# Mutating a minibinder against a bacterial N-acetyltransferase domain

The target is a bacterial N-acetyltransferase domain-containing protein.

Target sequence: MIQAKELAPTHFHSIELMNELSDKLKIITGDTGTSSFDIESFIAEKGVFIVIYEEDAAVGCGSLRRHDVESCELKRMYSRKRGIGRMLMAELFEKARHLGYSRMVLSTRRVNIEAVNFYLRNGFDEISPYGHYCSKPESICMARYL

Starting minibinder: LSPFRRELRRMYRAFKRKMLRMKRQGASKAEARAAMEEALALLLAYAIKNEHDLSEADEEFFSNIVLAHILMFAAVFG

Backbone model:
Amino acid sequence: MIQAKELAPTHFHSIELMNELSDKLKIITGDTGTSSFDIESFIAEKGVFIVIYEEDAAVGCGSLRRHDVESCELKRMYSRKRGIGRMLMAELFEKARHLGYSRMVLSTRRVNIEAVNFYLRNGFDEISPYGHYCSKPESICMARYL
Amino acid sequence: LSPFRRELRRMYRAFKRKMLRMKRQGASKAEARAAMEEALALLLAYAIKNEHDLSEADEEFFSNIVLAHILMFAAVFG
Repeated sequence: MIQAKELAPTHFHSIELMNELSDKLKIITGDTGTSSFDIESFIAEKGVFIVIYEEDAAVGCGSLRRHDVESCELKRMYSRKRGIGRMLMAELFEKARHLGYSRMVLSTRRVNIEAVNFYLRNGFDEISPYGHYCSKPESICMARYL
Repeated sequence: LSPFRRELRRMYRAFKRKMLRMKRQGASKAEARAAMEEALALLLAYAIKNEHDLSEADEEFFSNIVLAHILMFAAVFG
């Protein structure tokens, strides 16, 4: 059974999952960032952090923050376990709807082909860059209605 | 106070002393951040070792201790 829980970004499951995501992204993008995990940036983002559980095991996460009146931004989408990405995405959609959003936006690096294809399969389409991504051609911005 | 929470509190006190000592010795912000990251890694390892015995209150206490580390670092090395 898959369940979504809102947890503090400083919860040990949250930190563990974020460290794993950070390591994976370094491999995919080639970035050599200064740290595997940047908790300070996480806290400053002012959103909700969601951990996805299968039984009692943490298997994935994502964070949601307000983008505009209708939209949330999905950040730090990660699945620890192969083959559950669609189910994790469905749980994040449901949480976003419960929070009152009707649209979800995100950005990812274009070189992260697997992520881009995953979001396309889950109903996202490319949109014009938003916010600070307007100056970052290496990133693709995407959106979907909920 | 549970043994888990007592150990977390001990780890925080040791970290606080280290931050103040590093400041007195002229350590850079980058060096202090590396020390904070090591301390947080130790906290995480300890929590994982004990995860099957933790109450929800223990988990909340852990979360607050991590935040305390970050705030202590910011207070000393801003």

All structures and binding changes here come from computation, not experiment.

## Design 1: Glu51Ile

Q: The starting binder is the first incumbent, the design to beat. Its Glu51, in helix 2, rests against target Phe12. What does isoleucine do there?

A: The mutation is predicted to impair binding, and no reliable complex emerges. This position may need a polar tip despite its aromatic neighbor.

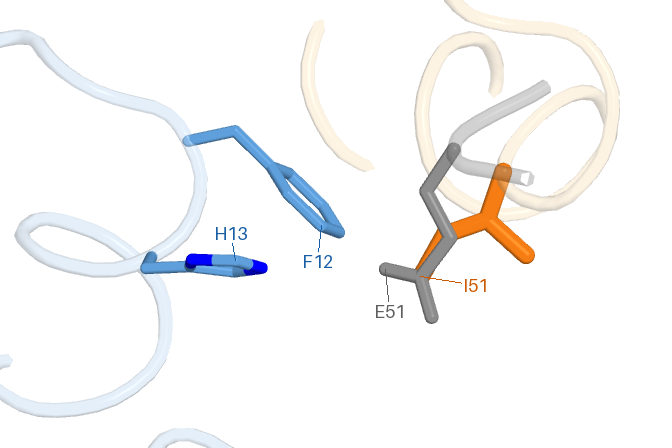
Glu51Ile with target Phe12 and His13, showing the old side chain in gray, the new in orange and target residues in blue. In every panel, a dashed line is a polar contact in that particular model; only those that persist from model to model count as bonds in the text.

## Design 2: Glu59Arg

Q: Binder Glu59, in helix 3, hydrogen-bonds to target His11 and lies against His11 and Phe12. How does arginine fare?

A: It ranks worse, with no dependable placement on the target. A longer, positive side chain probably cannot replace glutamate as the histidine's partner.

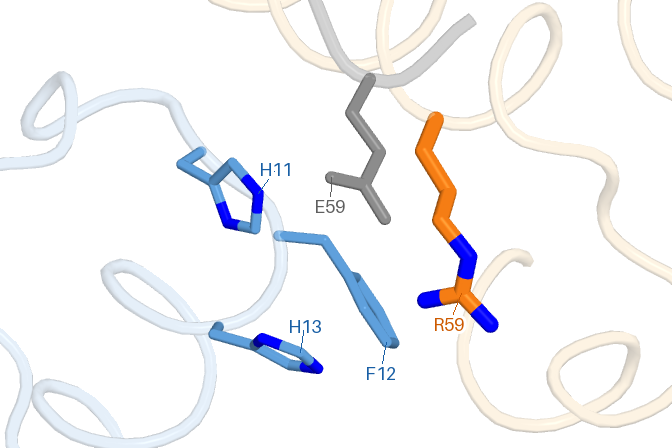
Glu59Arg with target His11, Phe12 and His13.

## Design 3: Val66Ser

Q: Binder Val66, in helix 3, contacts target Thr10 and Ile15. What follows from substituting serine?

A: Serine is predicted to be harmful, leaving the binding mode uncertain. Being small and polar, it likely covers Ile15 poorly.

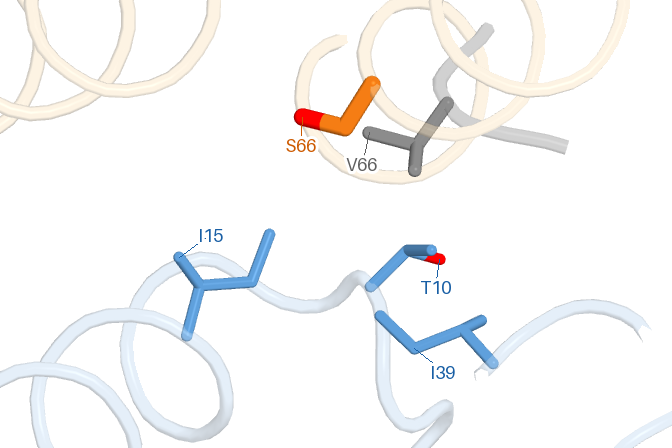
Val66Ser with target Thr10, Ile15 and Ile39.

## Design 4: Glu51Phe

Q: What if binder Glu51, which leans on target Phe12, becomes aromatic itself?

A: The design ranks worse and yields no trustworthy complex. As with isoleucine, hydrophobicity seems a poor exchange for the carboxylate.

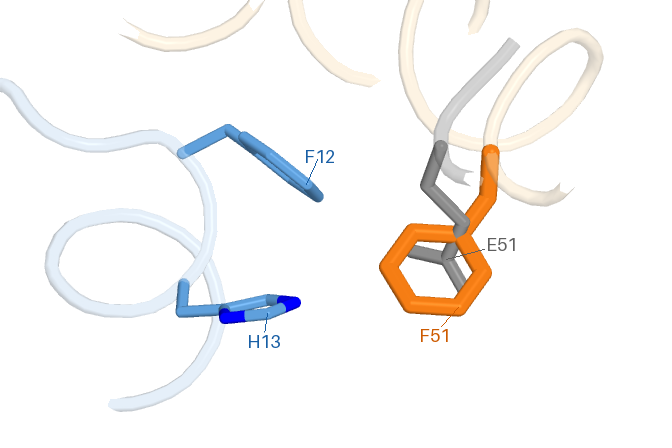
Glu51Phe with target Phe12 and His13.

## Design 5: Glu59Asp

Q: Binder Glu59 touches target His11 and Phe12, hydrogen-bonding to the former. How does the shorter aspartate compare?

A: It is predicted to impair binding, and its placement is unresolved. The charge is unchanged, so reach probably matters too.

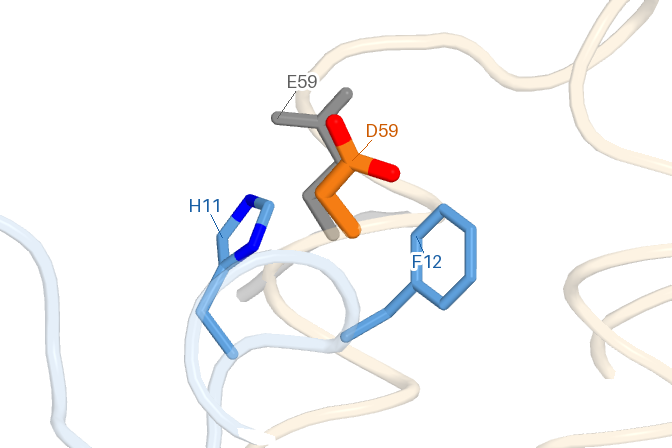
Glu59Asp with target His11 and Phe12.

## Design 6: Ser63Trp

Q: Binder Ser63, in helix 3, sits against target Thr10, hydrogen-bonding through both backbone and side chain. What does tryptophan do?

A: This mutation ranks worse, without a credible bound arrangement. The bulky ring likely crowds the target loop and forfeits the hydroxyl's bond.

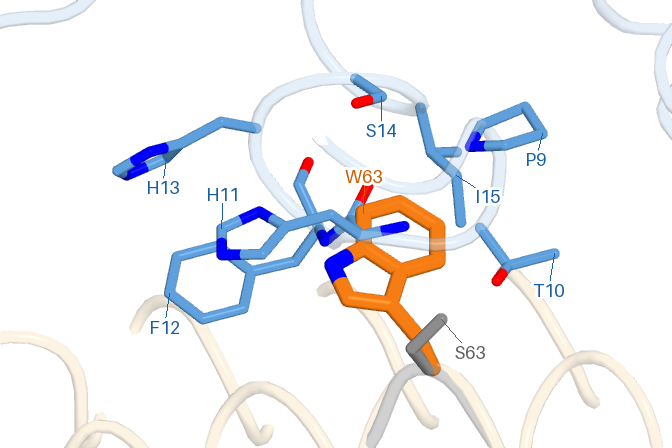
Ser63Trp laid onto the earlier design's pose, with target Pro9 through Ile15.

## Design 7: Ile48Leu

Q: Binder Ile48, in helix 2, only grazes target Glu16. What is the effect of its isomer, leucine?

A: Leucine is predicted to improve binding, making this the incumbent. Leu48 settles against Glu16, perhaps because it branches farther from the backbone. Binder Leu44 gains contact with target Ile15, and binder Glu51 hydrogen-bonds to target His13. Binder Ser63 trades its side-chain bond to target Thr10 for one to the His11 backbone.

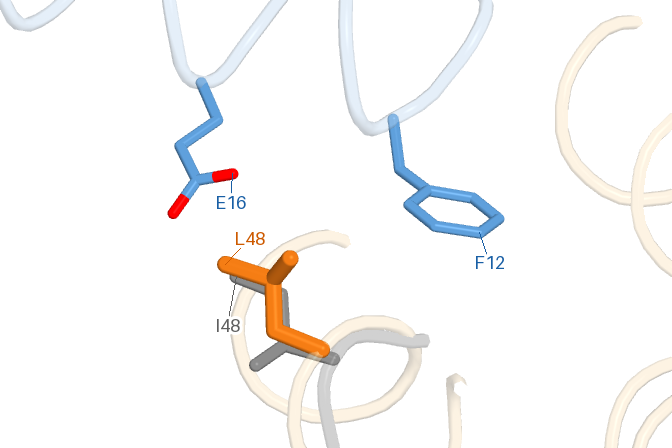
Ile48Leu with target Phe12 and Glu16.

## Design 8: Arg33Lys

Q: Binder Arg33, in helix 2, forms a salt bridge with target Glu40. How does lysine compare?

A: It ranks far better and joins Leu48 in the new incumbent. The salt bridge persists, binder Ser63 gains a hydrogen bond to the target's Thr10 backbone, and binder Ile70 leaves Glu40. These modest shifts do not explain so large a gain.

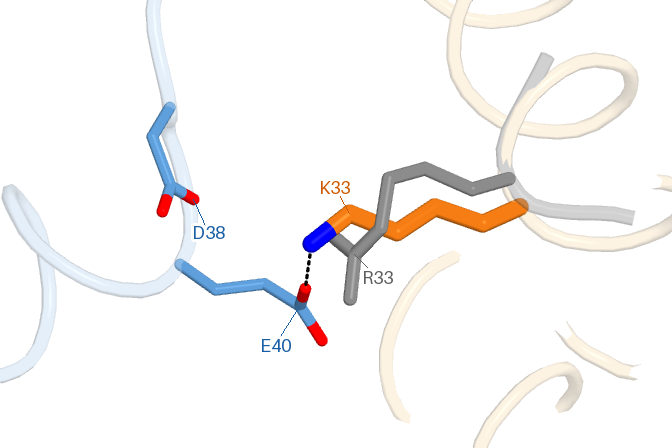
Arg33Lys with target Asp38 and Glu40.

## Design 9: Leu48Lys

Q: Binder Leu48 lies against target Glu16. What happens with a positively charged lysine?

A: The mutation is predicted to be very harmful. Lys48 forms a salt bridge with Glu16 and touches target Phe12, but hydrogen bonds disappear from binder Glu51 to target His13 and from binder Ser63 to the target's Thr10 backbone. The ion pair apparently cannot repay the disturbed fit.

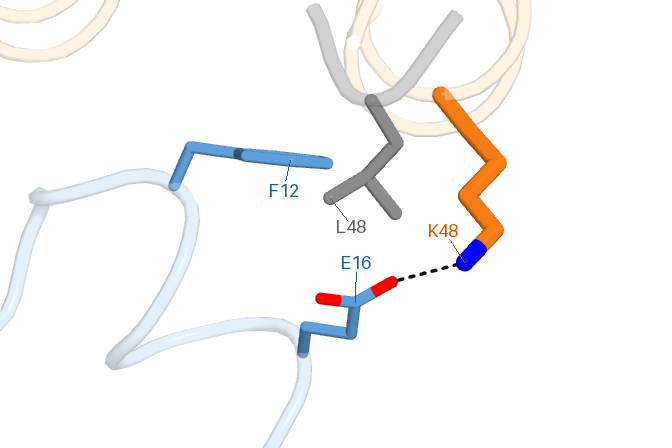
Leu48Lys with target Phe12 and Glu16.

## Design 10: Ser63Asn

Q: Binder Ser63 now touches target Thr10 and hydrogen-bonds to it, including to its backbone. What does asparagine bring?

A: It ranks worse. Asn63 still touches Thr10 but hydrogen-bonds to the target's His11 backbone instead, while binder Ile70 regains target Glu40. The larger amide may fit this loop less well than a hydroxyl.

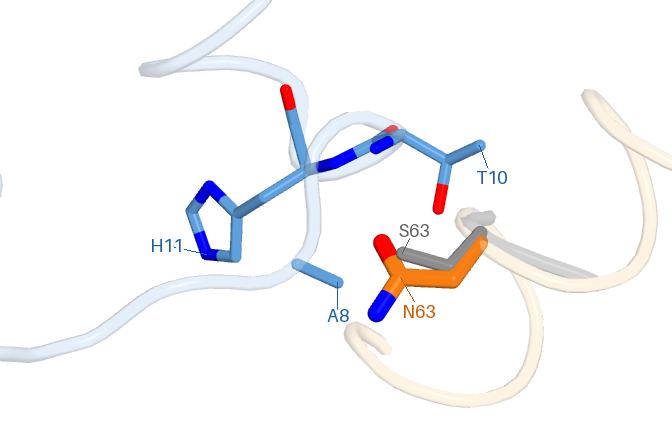
Ser63Asn with target Ala8, Thr10 and His11.

## Design 11: Val66Tyr

Q: Binder Val66 meets target Thr10 and Ile15. How does tyrosine perform there?

A: Tyrosine is predicted to be helpful and joins Lys33 and Leu48 in the incumbent. It meets the same residues, plausibly covering them more fully, and binder Leu71 reaches target Glu40. The gain comes despite losing binder Lys33's salt bridge, binder Leu44's contact with target Glu16, and binder Ser63's bond to the target's Thr10 backbone.

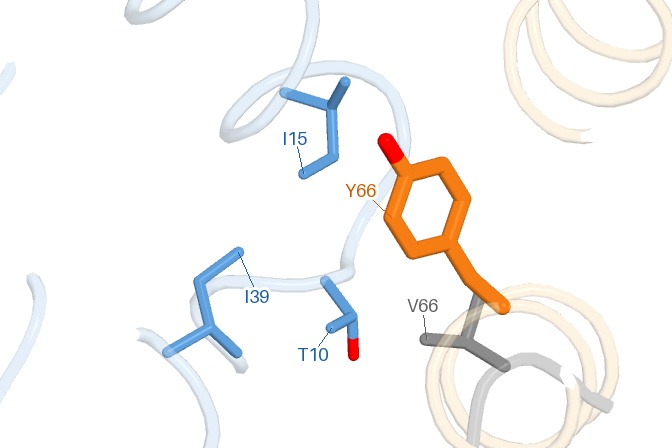
Val66Tyr with target Thr10, Ile15 and Ile39.

## Design 12: Leu44Asp

Q: Binder Leu44, in helix 2, nestles against target Phe12 and Ile15. What does aspartate do?

A: It is predicted to impair binding severely, and no convincing complex results. Placing a charge against these hydrophobic residues, near the target's acidic Glu16, is probably costly.

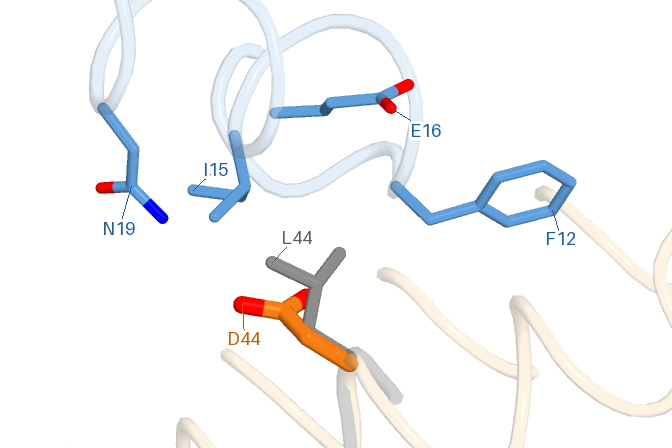
Leu44Asp laid onto the earlier design's pose, with target Phe12, Ile15, Glu16 and Asn19.

## Design 13: Glu51Asn

Q: Binder Glu51 now rests on target Phe12 and hydrogen-bonds to His13. How does asparagine fare?

A: The design ranks worse. Asn51 retains Phe12, which binder Leu48 now also touches, but loses the His13 bond. Together with the isoleucine and phenylalanine results, this suggests that glutamate's length and charge suit the site.

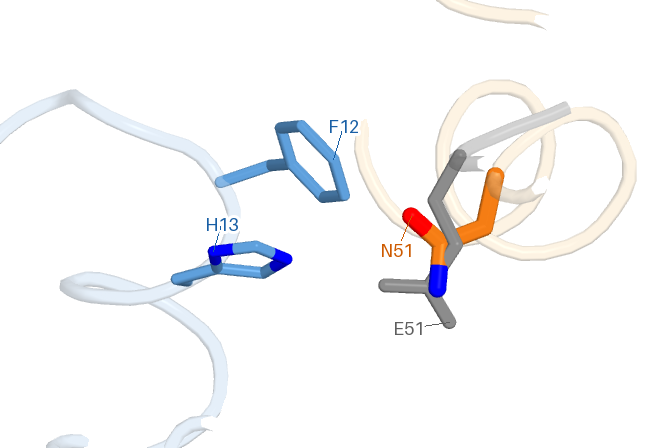
Glu51Asn with target Phe12 and His13.

## Design 14: Leu48Lys

Q: With Tyr66 in the binder, Leu48 still contacts target Glu16. What does lysine do in this background?

A: Again it is predicted to be harmful, though less drastically. Lys48 pairs with Glu16, but binder Glu51 loses target His13 and sits near the like-charged Glu16. Binder Ser63 swaps its bond to the target's His11 backbone for one to Thr10. Lysine seems to unsettle its neighbors in both backgrounds.

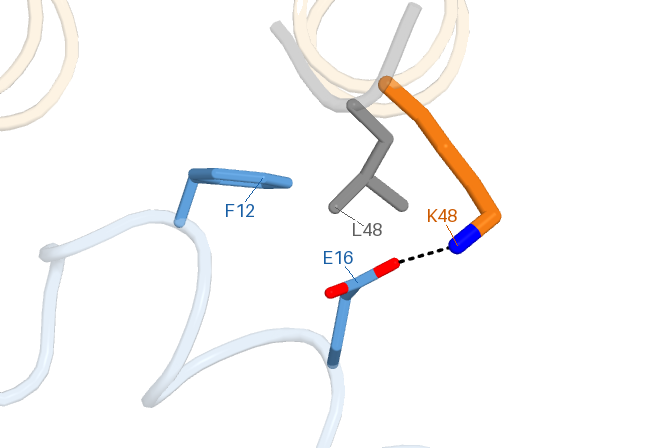
Leu48Lys with target Phe12 and Glu16.

## Design 15: Ser63Ala

Q: Binder Ser63 touches target Thr10 and hydrogen-bonds to it through its own backbone, while its hydroxyl bonds to the target's His11 backbone. What happens with alanine?

A: Alanine ranks far worse. The Thr10 contacts survive, but the His11 bond goes. Since asparagine makes such a bond yet also ranks worse, the site probably needs both small size and hydrogen bonding.

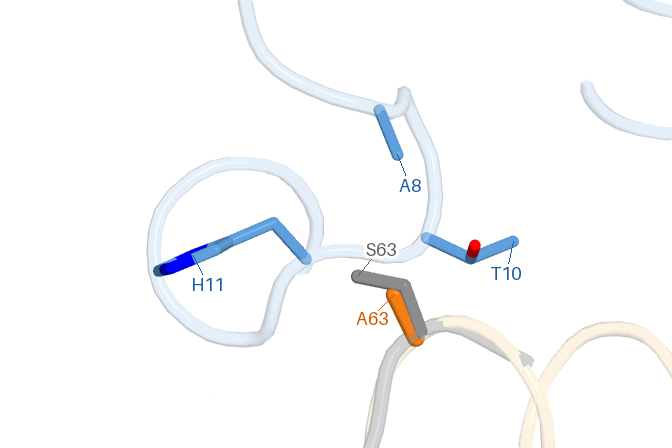
Ser63Ala with target Ala8, Thr10 and His11.

## Design 16: Leu54Phe

Q: Binder Leu54, in the loop between helices 2 and 3, touches target Phe12. What does phenylalanine change?

A: It is predicted to be harmless but ranks about level, so the incumbent stays. Phe54 keeps the contact, suggesting that either hydrophobic side chain serves.

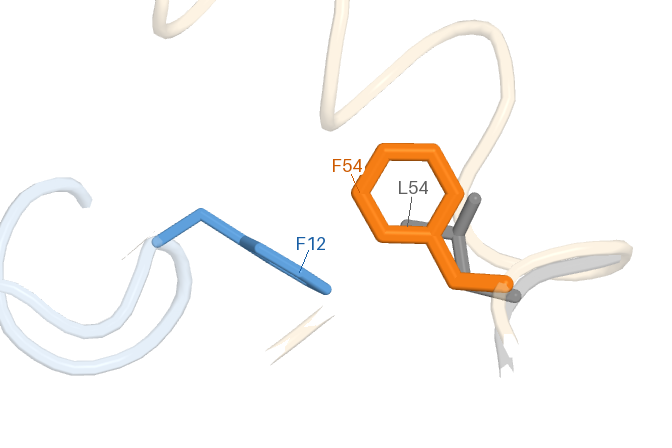
Leu54Phe with target Phe12.

## The best design

The final incumbent carries Arg33Lys, Ile48Leu and Val66Tyr. It ranks far better than the start, and its interface is confidently predicted.

Final sequence: LSPFRRELRRMYRAFKRKMLRMKRQGASKAEAKAAMEEALALLLAYALKNEHDLSEADEEFFSNIYLAHILMFAAVFG

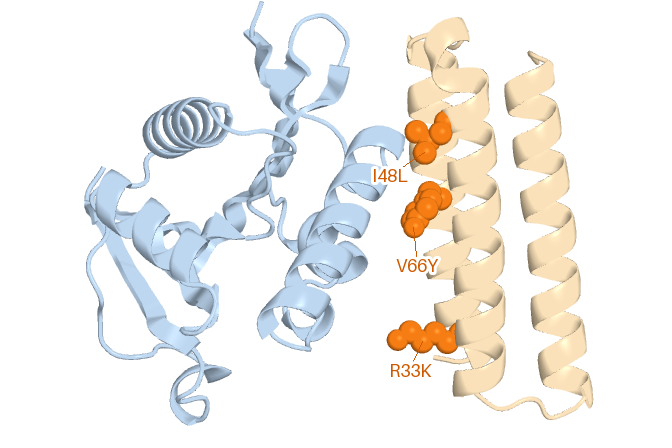
The whole final complex, with the target pale blue, the binder pale orange and side chains that differ from the start as orange spheres.

## What this target wants

The predictions favor hydrophobic cover for target Phe12 and Ile15. Binder Leu44 meets both, while Ala47, Phe62 and leucine or phenylalanine at 54 surround Phe12. Binder Tyr66 covers target Thr10 and Ile15, and Leu48 rests on target Glu16. Binder Leu67, Ile70 and Leu71 meet target Ile43, Ile39 and Glu40, respectively, though these positions are untested.

The favored polar contacts are specific: glutamates at binder positions 51 and 59 for target His13 and His11, and serine at 63 for the Thr10–His11 loop. Lysine is preferred to arginine at binder position 33, although its salt bridge is absent from the final model.

The predictions argue against aspartate at binder position 44, serine at 66, and lysine at 48, even with its salt bridge. They also disfavor shorter or hydrophobic replacements at 51, shortening or charge reversal at 59, and enlarging Ser63 or removing its hydroxyl.